The target was a bacterial protein annotated as a drug:proton antiporter, or possibly one domain of it. Its site combined helices and loops, mixing acidic and basic side chains with small hydrophobic patches.

Target sequence: MSQHPEITVRQIASDDELSACLDIRRVVFIDEQGVSEVEEMDGKEHICDHLIALDGDEAVATSRLNWLDGTKLKIQRVAVLKPYRGSGIGLKMIREAIRIGSERPGIGMVILEAQVSAIGFYEKIGFVAEGPVFMDAGIEHRLMTLPLD

The binder was an antibody Fv, starting from: VH: DVQLQESGPSLVKPSQTLSLTCSVTGDSISNDYWSWIRKFPGNRLEYMGYVNSPRNIYYNPSLKSRISITRDTSKNQYYLDLNSVTTEDTATYYCANESRDYWGQGTLVTVSA VL: DIVLTQSPATLSVTPGNSVSLSCRASQSVHDFVHWYQQKSHESPRLLIKFAKYLLSGIPSRFSGSGSGTDFTLSINSVETEDFGMYFCQQLTLSSITFGGGTKLEIK

Folding the sequences together gives this model.
Amino acid sequence: MSQHPEITVRQIASDDELSACLDIRRVVFIDEQGVSEVEEMDGKEHICDHLIALDGDEAVATSRLNWLDGTKLKIQRVAVLKPYRGSGIGLKMIREAIRIGSERPGIGMVILEAQVSAIGFYEKIGFVAEGPVFMDAGIEHRLMTLPLD
Amino acid sequence: DVQLQESGPSLVKPSQTLSLTCSVTGDSISNDYWSWIRKFPGNRLEYMGYVNSPRNIYYNPSLKSRISITRDTSKNQYYLDLNSVTTEDTATYYCANESRDYWGQGTLVTVSA
Amino acid sequence: DIVLTQSPATLSVTPGNSVSLSCRASQSVHDFVHWYQQKSHESPRLLIKFAKYLLSGIPSRFSGSGSGTDFTLSINSVETEDFGMYFCQQLTLSSITFGGGTKLEIK
Repeated sequence: MSQHPEITVRQIASDDELSACLDIRRVVFIDEQGVSEVEEMDGKEHICDHLIALDGDEAVATSRLNWLDGTKLKIQRVAVLKPYRGSGIGLKMIREAIRIGSERPGIGMVILEAQVSAIGFYEKIGFVAEGPVFMDAGIEHRLMTLPLD
Repeated sequence: DVQLQESGPSLVKPSQTLSLTCSVTGDSISNDYWSWIRKFPGNRLEYMGYVNSPRNIYYNPSLKSRISITRDTSKNQYYLDLNSVTTEDTATYYCANESRDYWGQGTLVTVSA
Repeated sequence: DIVLTQSPATLSVTPGNSVSLSCRASQSVHDFVHWYQQKSHESPRLLIKFAKYLLSGIPSRFSGSGSGTDFTLSINSVETEDFGMYFCQQLTLSSITFGGGTKLEIK
């Protein structure tokens, strides 16, 4: 397998990069996971910020940053192309989201809805599972939160 | 189950401020974006702007000197203020979350002396 | 500023025939285009997201295509309930705008 020591994670800077992020989400969520196009493409891209992970010039992962009520950052739509999974890119994206949230005035918390199987991963980063298990797309999830200092 | 309802005056004089309220039921306005869109006589649509949170607001550049979109999450309402109106602002005003295909019924506002 | 030009302004059609409605952007908007229908005395209704993704509950005779600057809404075998106004909308990072609309009317 190829190594990926120089993956850059940052916010998108153009509509070209947004298009690349959406293409990754189509591959991961629509093609691989069978999410319907209308559900995946909910039309909120222009009101959210987006992270892009780049291997050189090639977009390989993305996540969507949804700013709630002026006090919270919700991390959504985390997608990593299959060849790049297990290489730490997901962790890099979550850490970058936390950094961005911590720098924005008024944001006191980062939240996400984790699959139960991934709770341990997010706990090692500092997230805490809260509230009941709920179903989404047939998979058990829990809300996870990370207070920002 | 989400419902949007516009309220406000149907007649406004030139140079005054047009103020409209959108009441939202069936969902909290805190966690989504909410738009104002208007339809002119002659069936042309104009996207006026949206509010998502205090720091995530969009205004149509042609209106940005005159428009303010605000919200009150405790009342689950959001608002349009359009300053210094002229007869060119006569239109049917819609509140919407158009990406979810949620629309109010629309309210006609006439600007006339 | 991104201008969307819809043509024709009015399209007269006999029910059962097929039509295509054009939306042209003044610069590339990728596939960031939505299509709306508005019948007389009704609120607008979203038909298509991202140039080609048909919303649930919209008849399959509707379809969308295009990317970049040229977009098309097609209606195969127009029905009487389809008459009304059709608008394209673009959503780029810089702005959100509607096209001028096409009126679909009975011939």

All structures and effects on binding described here were computed, and none was checked by experiment. Binder residues carry H: or L: for the heavy or light chain, target residues have no prefix, and numbering runs sequentially along each chain.

At the start, the light chain covered the target from Ser14 to Arg26 and reached Met41, with a salt bridge from L:Asp31 to Arg26. The heavy chain lay against His46 and Ile47, extended to Asp69, and paired H:Asp32 with Lys44. Each round mutated the best design so far and was compared with it.

The first round introduced H:N52Q, and predicted binding improved. In CDR-H2, the asparagine had only grazed Ile47, Asn66 and Trp67. Glutamine hydrogen-bonded to Asn66 and rested against Leu68, probably because its extra methylene brought the same amide group within reach. The mutation was kept.

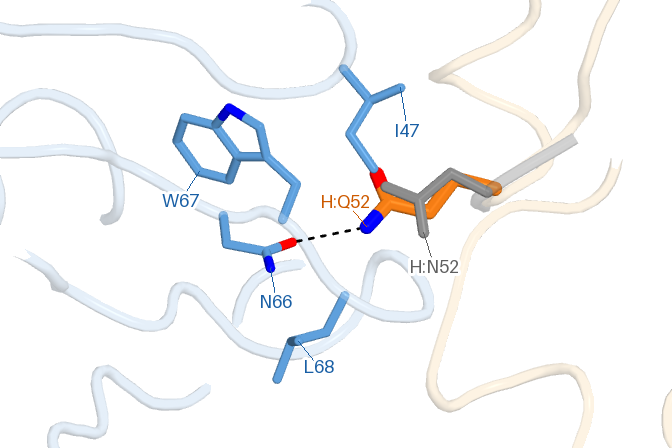
H:N52Q beside Ile47, Asn66, Trp67 and Leu68, with the old side chain in gray, the new one in orange and target residues in blue. The close-ups each come from a single predicted structure, whose polar contacts are dashed; some don't hold up in repeat predictions, and the text doesn't count them.

With L:L93I, the design was predicted to bind more weakly. Both leucine and isoleucine at this CDR-L3 position lay against Ser14 and Asp15 and made a backbone hydrogen bond to Asp15, so the contacts did not explain the loss. Leucine stayed.

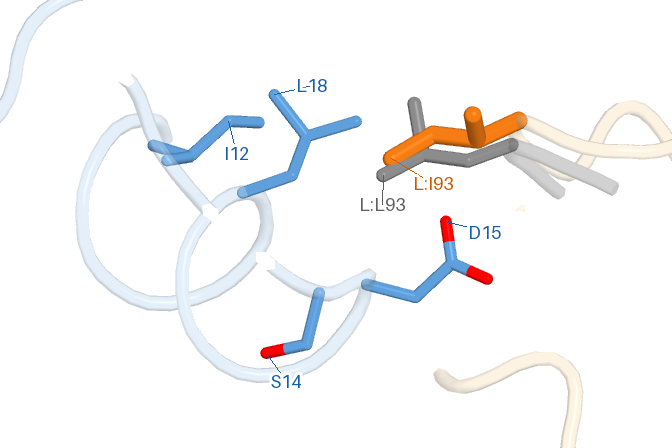
L:L93I with Ile12, Ser14, Asp15 and Leu18.

H:D32S + H:S99R greatly reduced predicted binding, and the pair was dropped. H:Asp32 in CDR-H1 had formed a salt bridge with Lys44, and H:Ser99 in CDR-H3 had sat against Gly43, but the variant could not be placed reliably on the target. Removing an acid and adding a bulky cation near a lysine could both have been costly, though their effects were not separated.

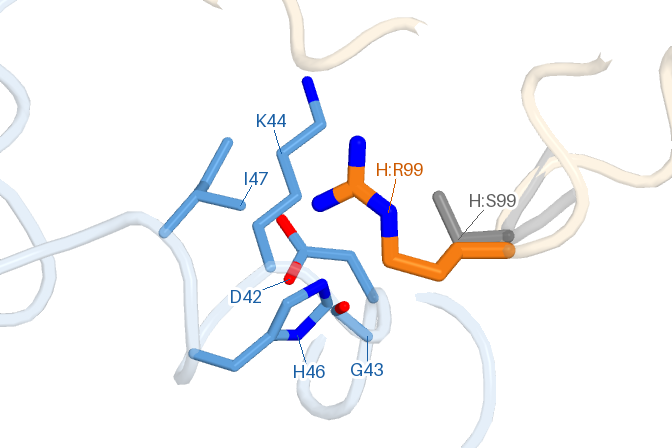
H:S99R near Gly43, Lys44 and His46, with the variant overlaid on the earlier design's pose.

H:S30Y + L:F50V was predicted to destabilize the complex substantially. H:Ser30 in CDR-H1 had hardly reached Leu68 and Asp69, whereas tyrosine leaned on Asp69 and hydrogen-bonded to it and Lys72. In CDR-L2, phenylalanine had covered Met41 and Gly43, while valine only brushed Met41. H:Tyr50 also lost its hydrogen bond to the His46 backbone. The missing phenyl ring was a plausible cause, but either mutation could have contributed, and neither was kept.

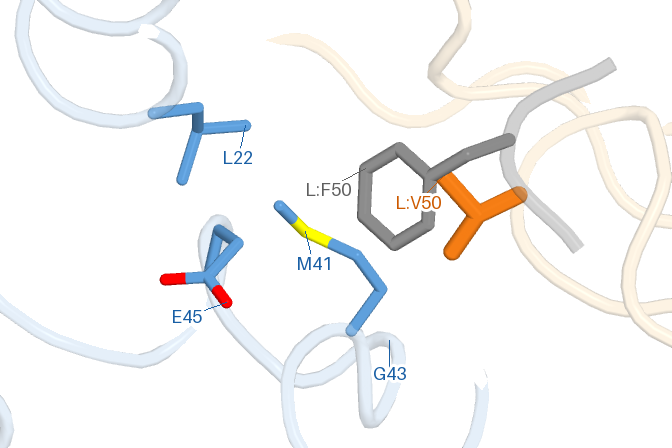
L:F50V with Leu22, Met41, Gly43 and Glu45.

Predicted binding fell with H:S30E + L:L91S, and both were discarded. The glutamate put a negative charge close to Asp69, where serine had been neutral. In CDR-L3, replacing leucine with serine gave up most of the contact with His46. Charge repulsion and lost packing were both reasonable explanations.

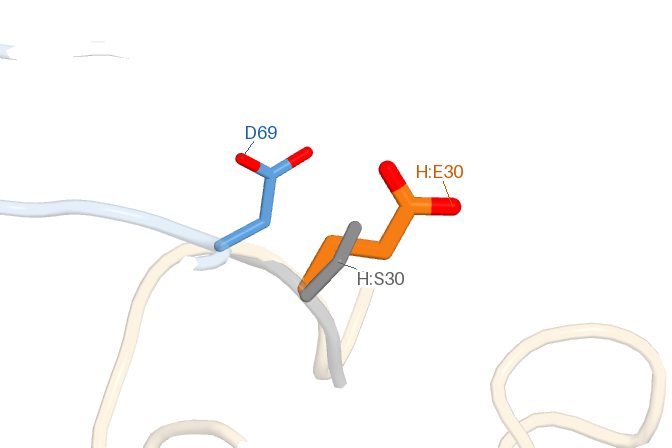
H:S30E next to Asp69.

H:Y50H left predicted binding essentially unchanged. The CDR-H2 tyrosine had lain against His46 and Ile47 and hydrogen-bonded to the His46 backbone, while histidine retained only the Ile47 contact. H:Ser53 also left Asp69, but H:Asn56 gained a hydrogen bond to Arg104, which may have offset the losses. The tyrosine was retained.

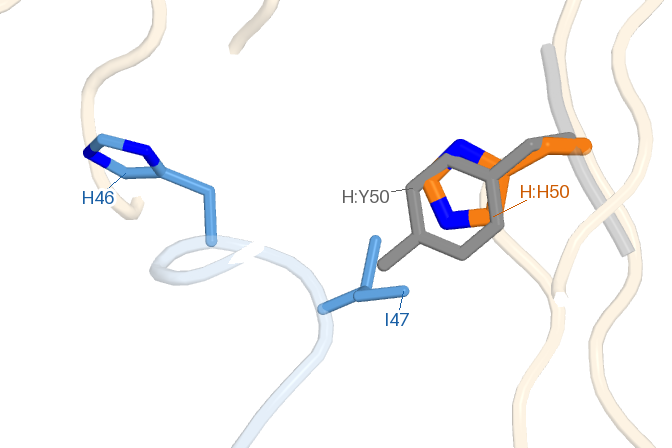
H:Y50H with His46 and Ile47.

The H:Y33P variant was predicted to bind more weakly and was set aside. Proline still touched Ile47, as the CDR-H1 tyrosine had, but its neighbors changed. H:Gln52 traded its hydrogen bond to Asn66 for one to the Trp67 backbone, H:Tyr50 lost its bond to His46, and H:Ser53 came off Asp69. Proline restricts the backbone and lacks an amide hydrogen, so it may have disturbed how the loops sat.

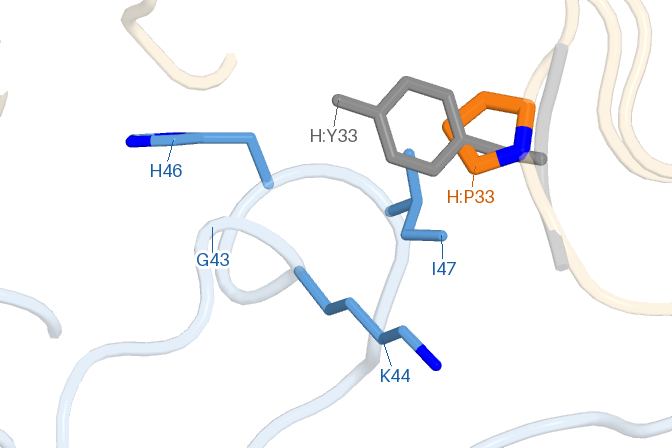
H:Y33P near Lys44, His46 and Ile47.

H:S30W reduced predicted binding, so the serine remained. Tryptophan pressed against Asp69, which serine had scarcely met. Across the interface, L:Lys49 and L:Tyr53 lost contact with Met41, and L:Phe50 with Gly43. A larger side chain at this edge may have shifted the whole Fv, an idea compatible with the tyrosine and glutamate results, although those carried second mutations.

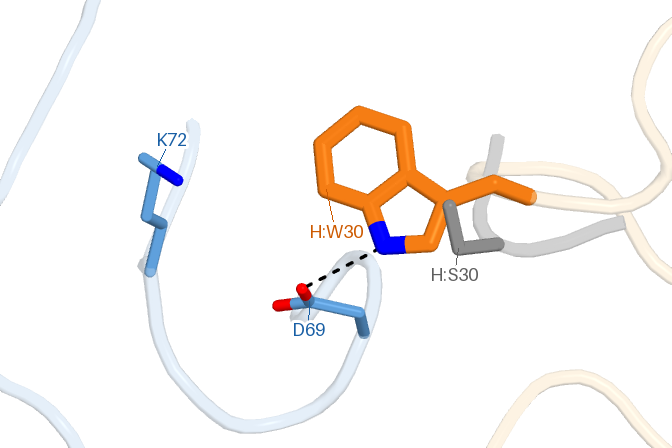
H:S30W with Asp69 and Lys72.

H:Y33F + H:Y50R sharply reduced predicted binding and was not carried forward. Both tyrosines had contacted Ile47, and H:Tyr50 had also engaged His46. The variant had no dependable modeled placement, so its contacts could not be read. A long, charged arginine may have suited this patch less than tyrosine or histidine, but the missing hydroxyl at H:33 could also have mattered.

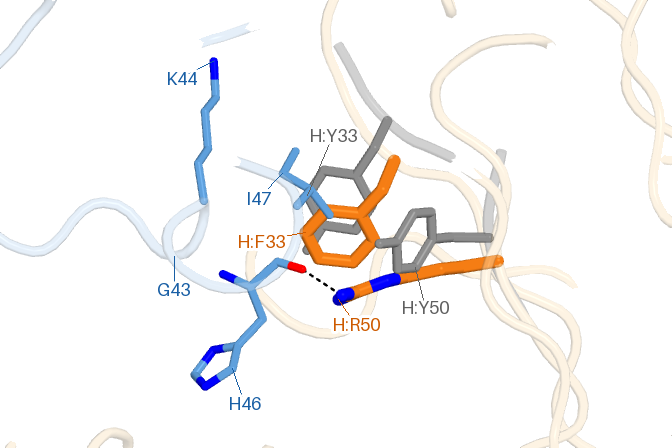
H:Y33F + H:Y50R near Lys44, His46 and Ile47.

H:R100E was predicted to stabilize the complex. The CDR-H3 arginine had made no consistent contact with the target. Glutamate lay along Lys44 and formed a salt bridge with it, and H:Ser99 now touched that lysine too. Reversing the charge probably gave Lys44 another acidic partner alongside H:Asp32. This became the best design so far.

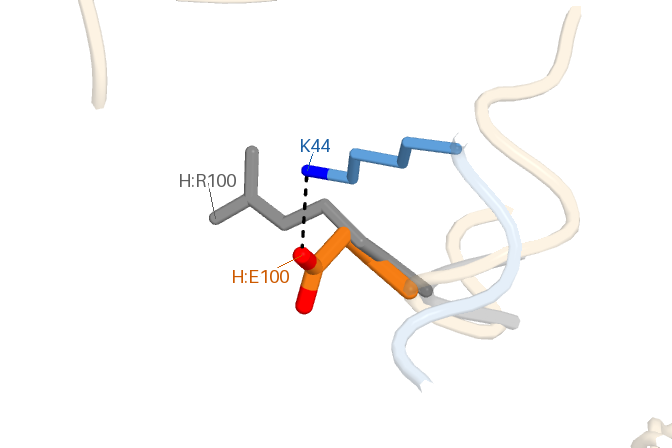
H:R100E beside Lys44.

With H:S99A + L:L91I, the Fv was predicted to bind more tightly, and both mutations were adopted. Alanine kept the serine's contacts with Gly43 and Lys44, and isoleucine kept the leucine's contact with His46. Elsewhere, H:Tyr33 gained packing against His46, while L:Lys49 lost its packing against Asp42. A snugger nonpolar fit was possible, but these small changes neither clearly explained the gain nor singled out one mutation.

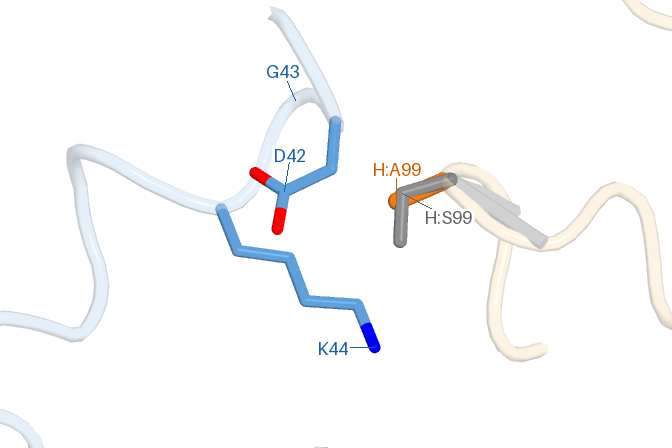
H:S99A with Asp42, Gly43 and Lys44.

L:I91V made no appreciable difference to predicted binding. Valine still lay against His46, while L:Leu93 gained contact with Leu18 and L:Phe50 lost it with Leu22. A shorter branched hydrocarbon apparently sufficed here, unlike perhaps the polar serine tried earlier. Isoleucine stayed in place.

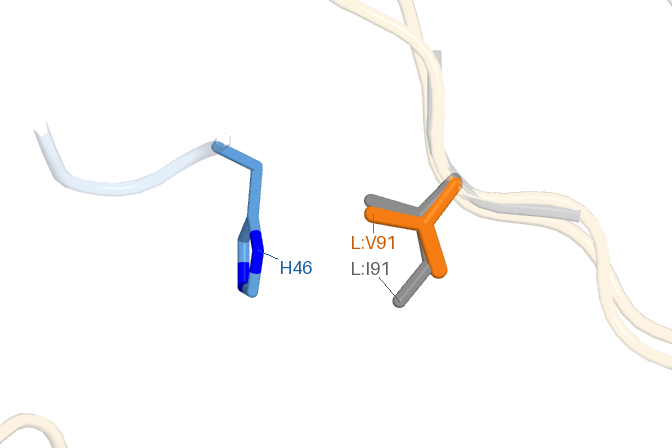
L:I91V against His46.

H:R55E + H:E100R weakened predicted binding and was rejected. In CDR-H2, H:Arg55 had rested on Pro105, whereas glutamate only skimmed Arg104. Restoring arginine at H:100 removed the salt bridge to Lys44, and contacts from H:Tyr33 to Lys44, H:Gln52 to Leu68 and H:Ser53 to Asp69 also disappeared. Undoing the earlier gain at H:100 was the likeliest cause, though H:R55E was not tested alone.

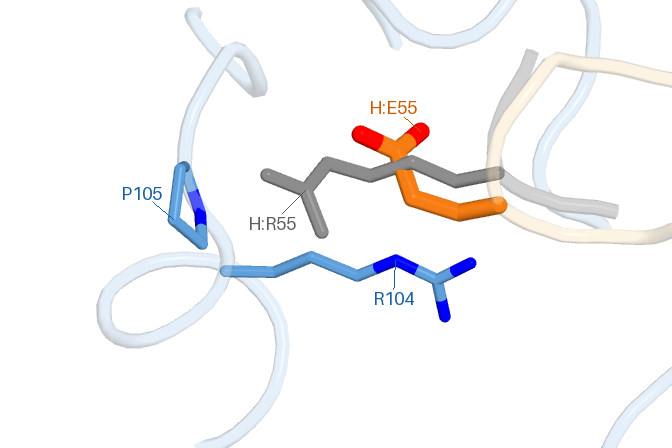
H:R55E with Arg104 and Pro105.

After H:R55S, predicted binding was about the same. Serine gave up the arginine's contact with Pro105 and made only glancing contact with Arg104, suggesting that this side chain contributed little. The arginine was left as it was.

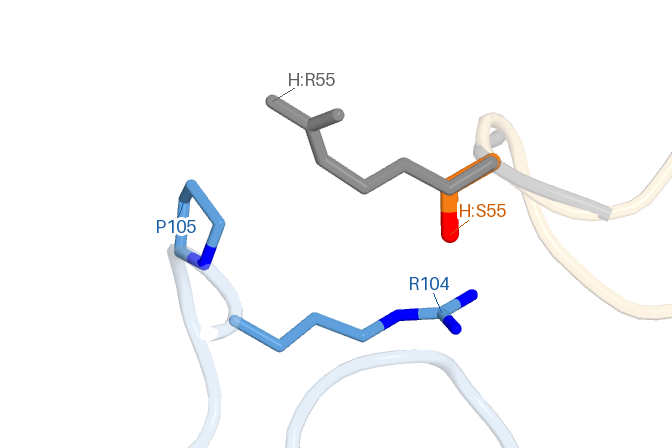
H:R55S near Arg104 and Pro105.

The best design overall carried H:N52Q + H:S99A + H:R100E + L:L91I. It was predicted to bind far more tightly than the starting Fv, and its interface was modeled with confidence.

Final sequences: VH: DVQLQESGPSLVKPSQTLSLTCSVTGDSISNDYWSWIRKFPGNRLEYMGYVQSPRNIYYNPSLKSRISITRDTSKNQYYLDLNSVTTEDTATYYCANEAEDYWGQGTLVTVSA VL: DIVLTQSPATLSVTPGNSVSLSCRASQSVHDFVHWYQQKSHESPRLLIKFAKYLLSGIPSRFSGSGSGTDFTLSINSVETEDFGMYFCQQITLSSITFGGGTKLEIK

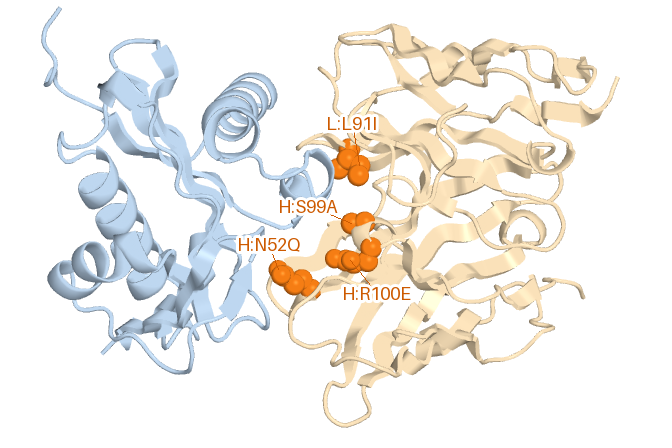
The whole final complex, with the target in pale blue, the binder in pale orange and side chains that differ from the start as orange spheres.

Against this target, the predictions favored acidic side chains around Lys44, with glutamate at H:100 joining H:Asp32, and a glutamine at H:52 long enough to reach Asn66 and Leu68. The Gly43 to Ile47 stretch appeared to suit a small residue at H:99, isoleucine or valine at L:91, tyrosine at H:33, and tyrosine or histidine at H:50. The light chain held the rest through L:Phe50 over Leu22 and Met41, leucine at L:93 beside Ser14 and Asp15, and the unmutated L:His30, L:Asp31, L:Phe32 and L:Tyr53. H:55 tolerated serine as well as arginine.

The predictions disfavored tryptophan at H:30, proline at H:33, isoleucine at L:93 and arginine at H:100. On weaker evidence from paired mutations, they also argued against tyrosine or an acid at H:30, arginine at H:50 or H:99, losing H:Asp32, shrinking L:Phe50 and placing serine at L:91.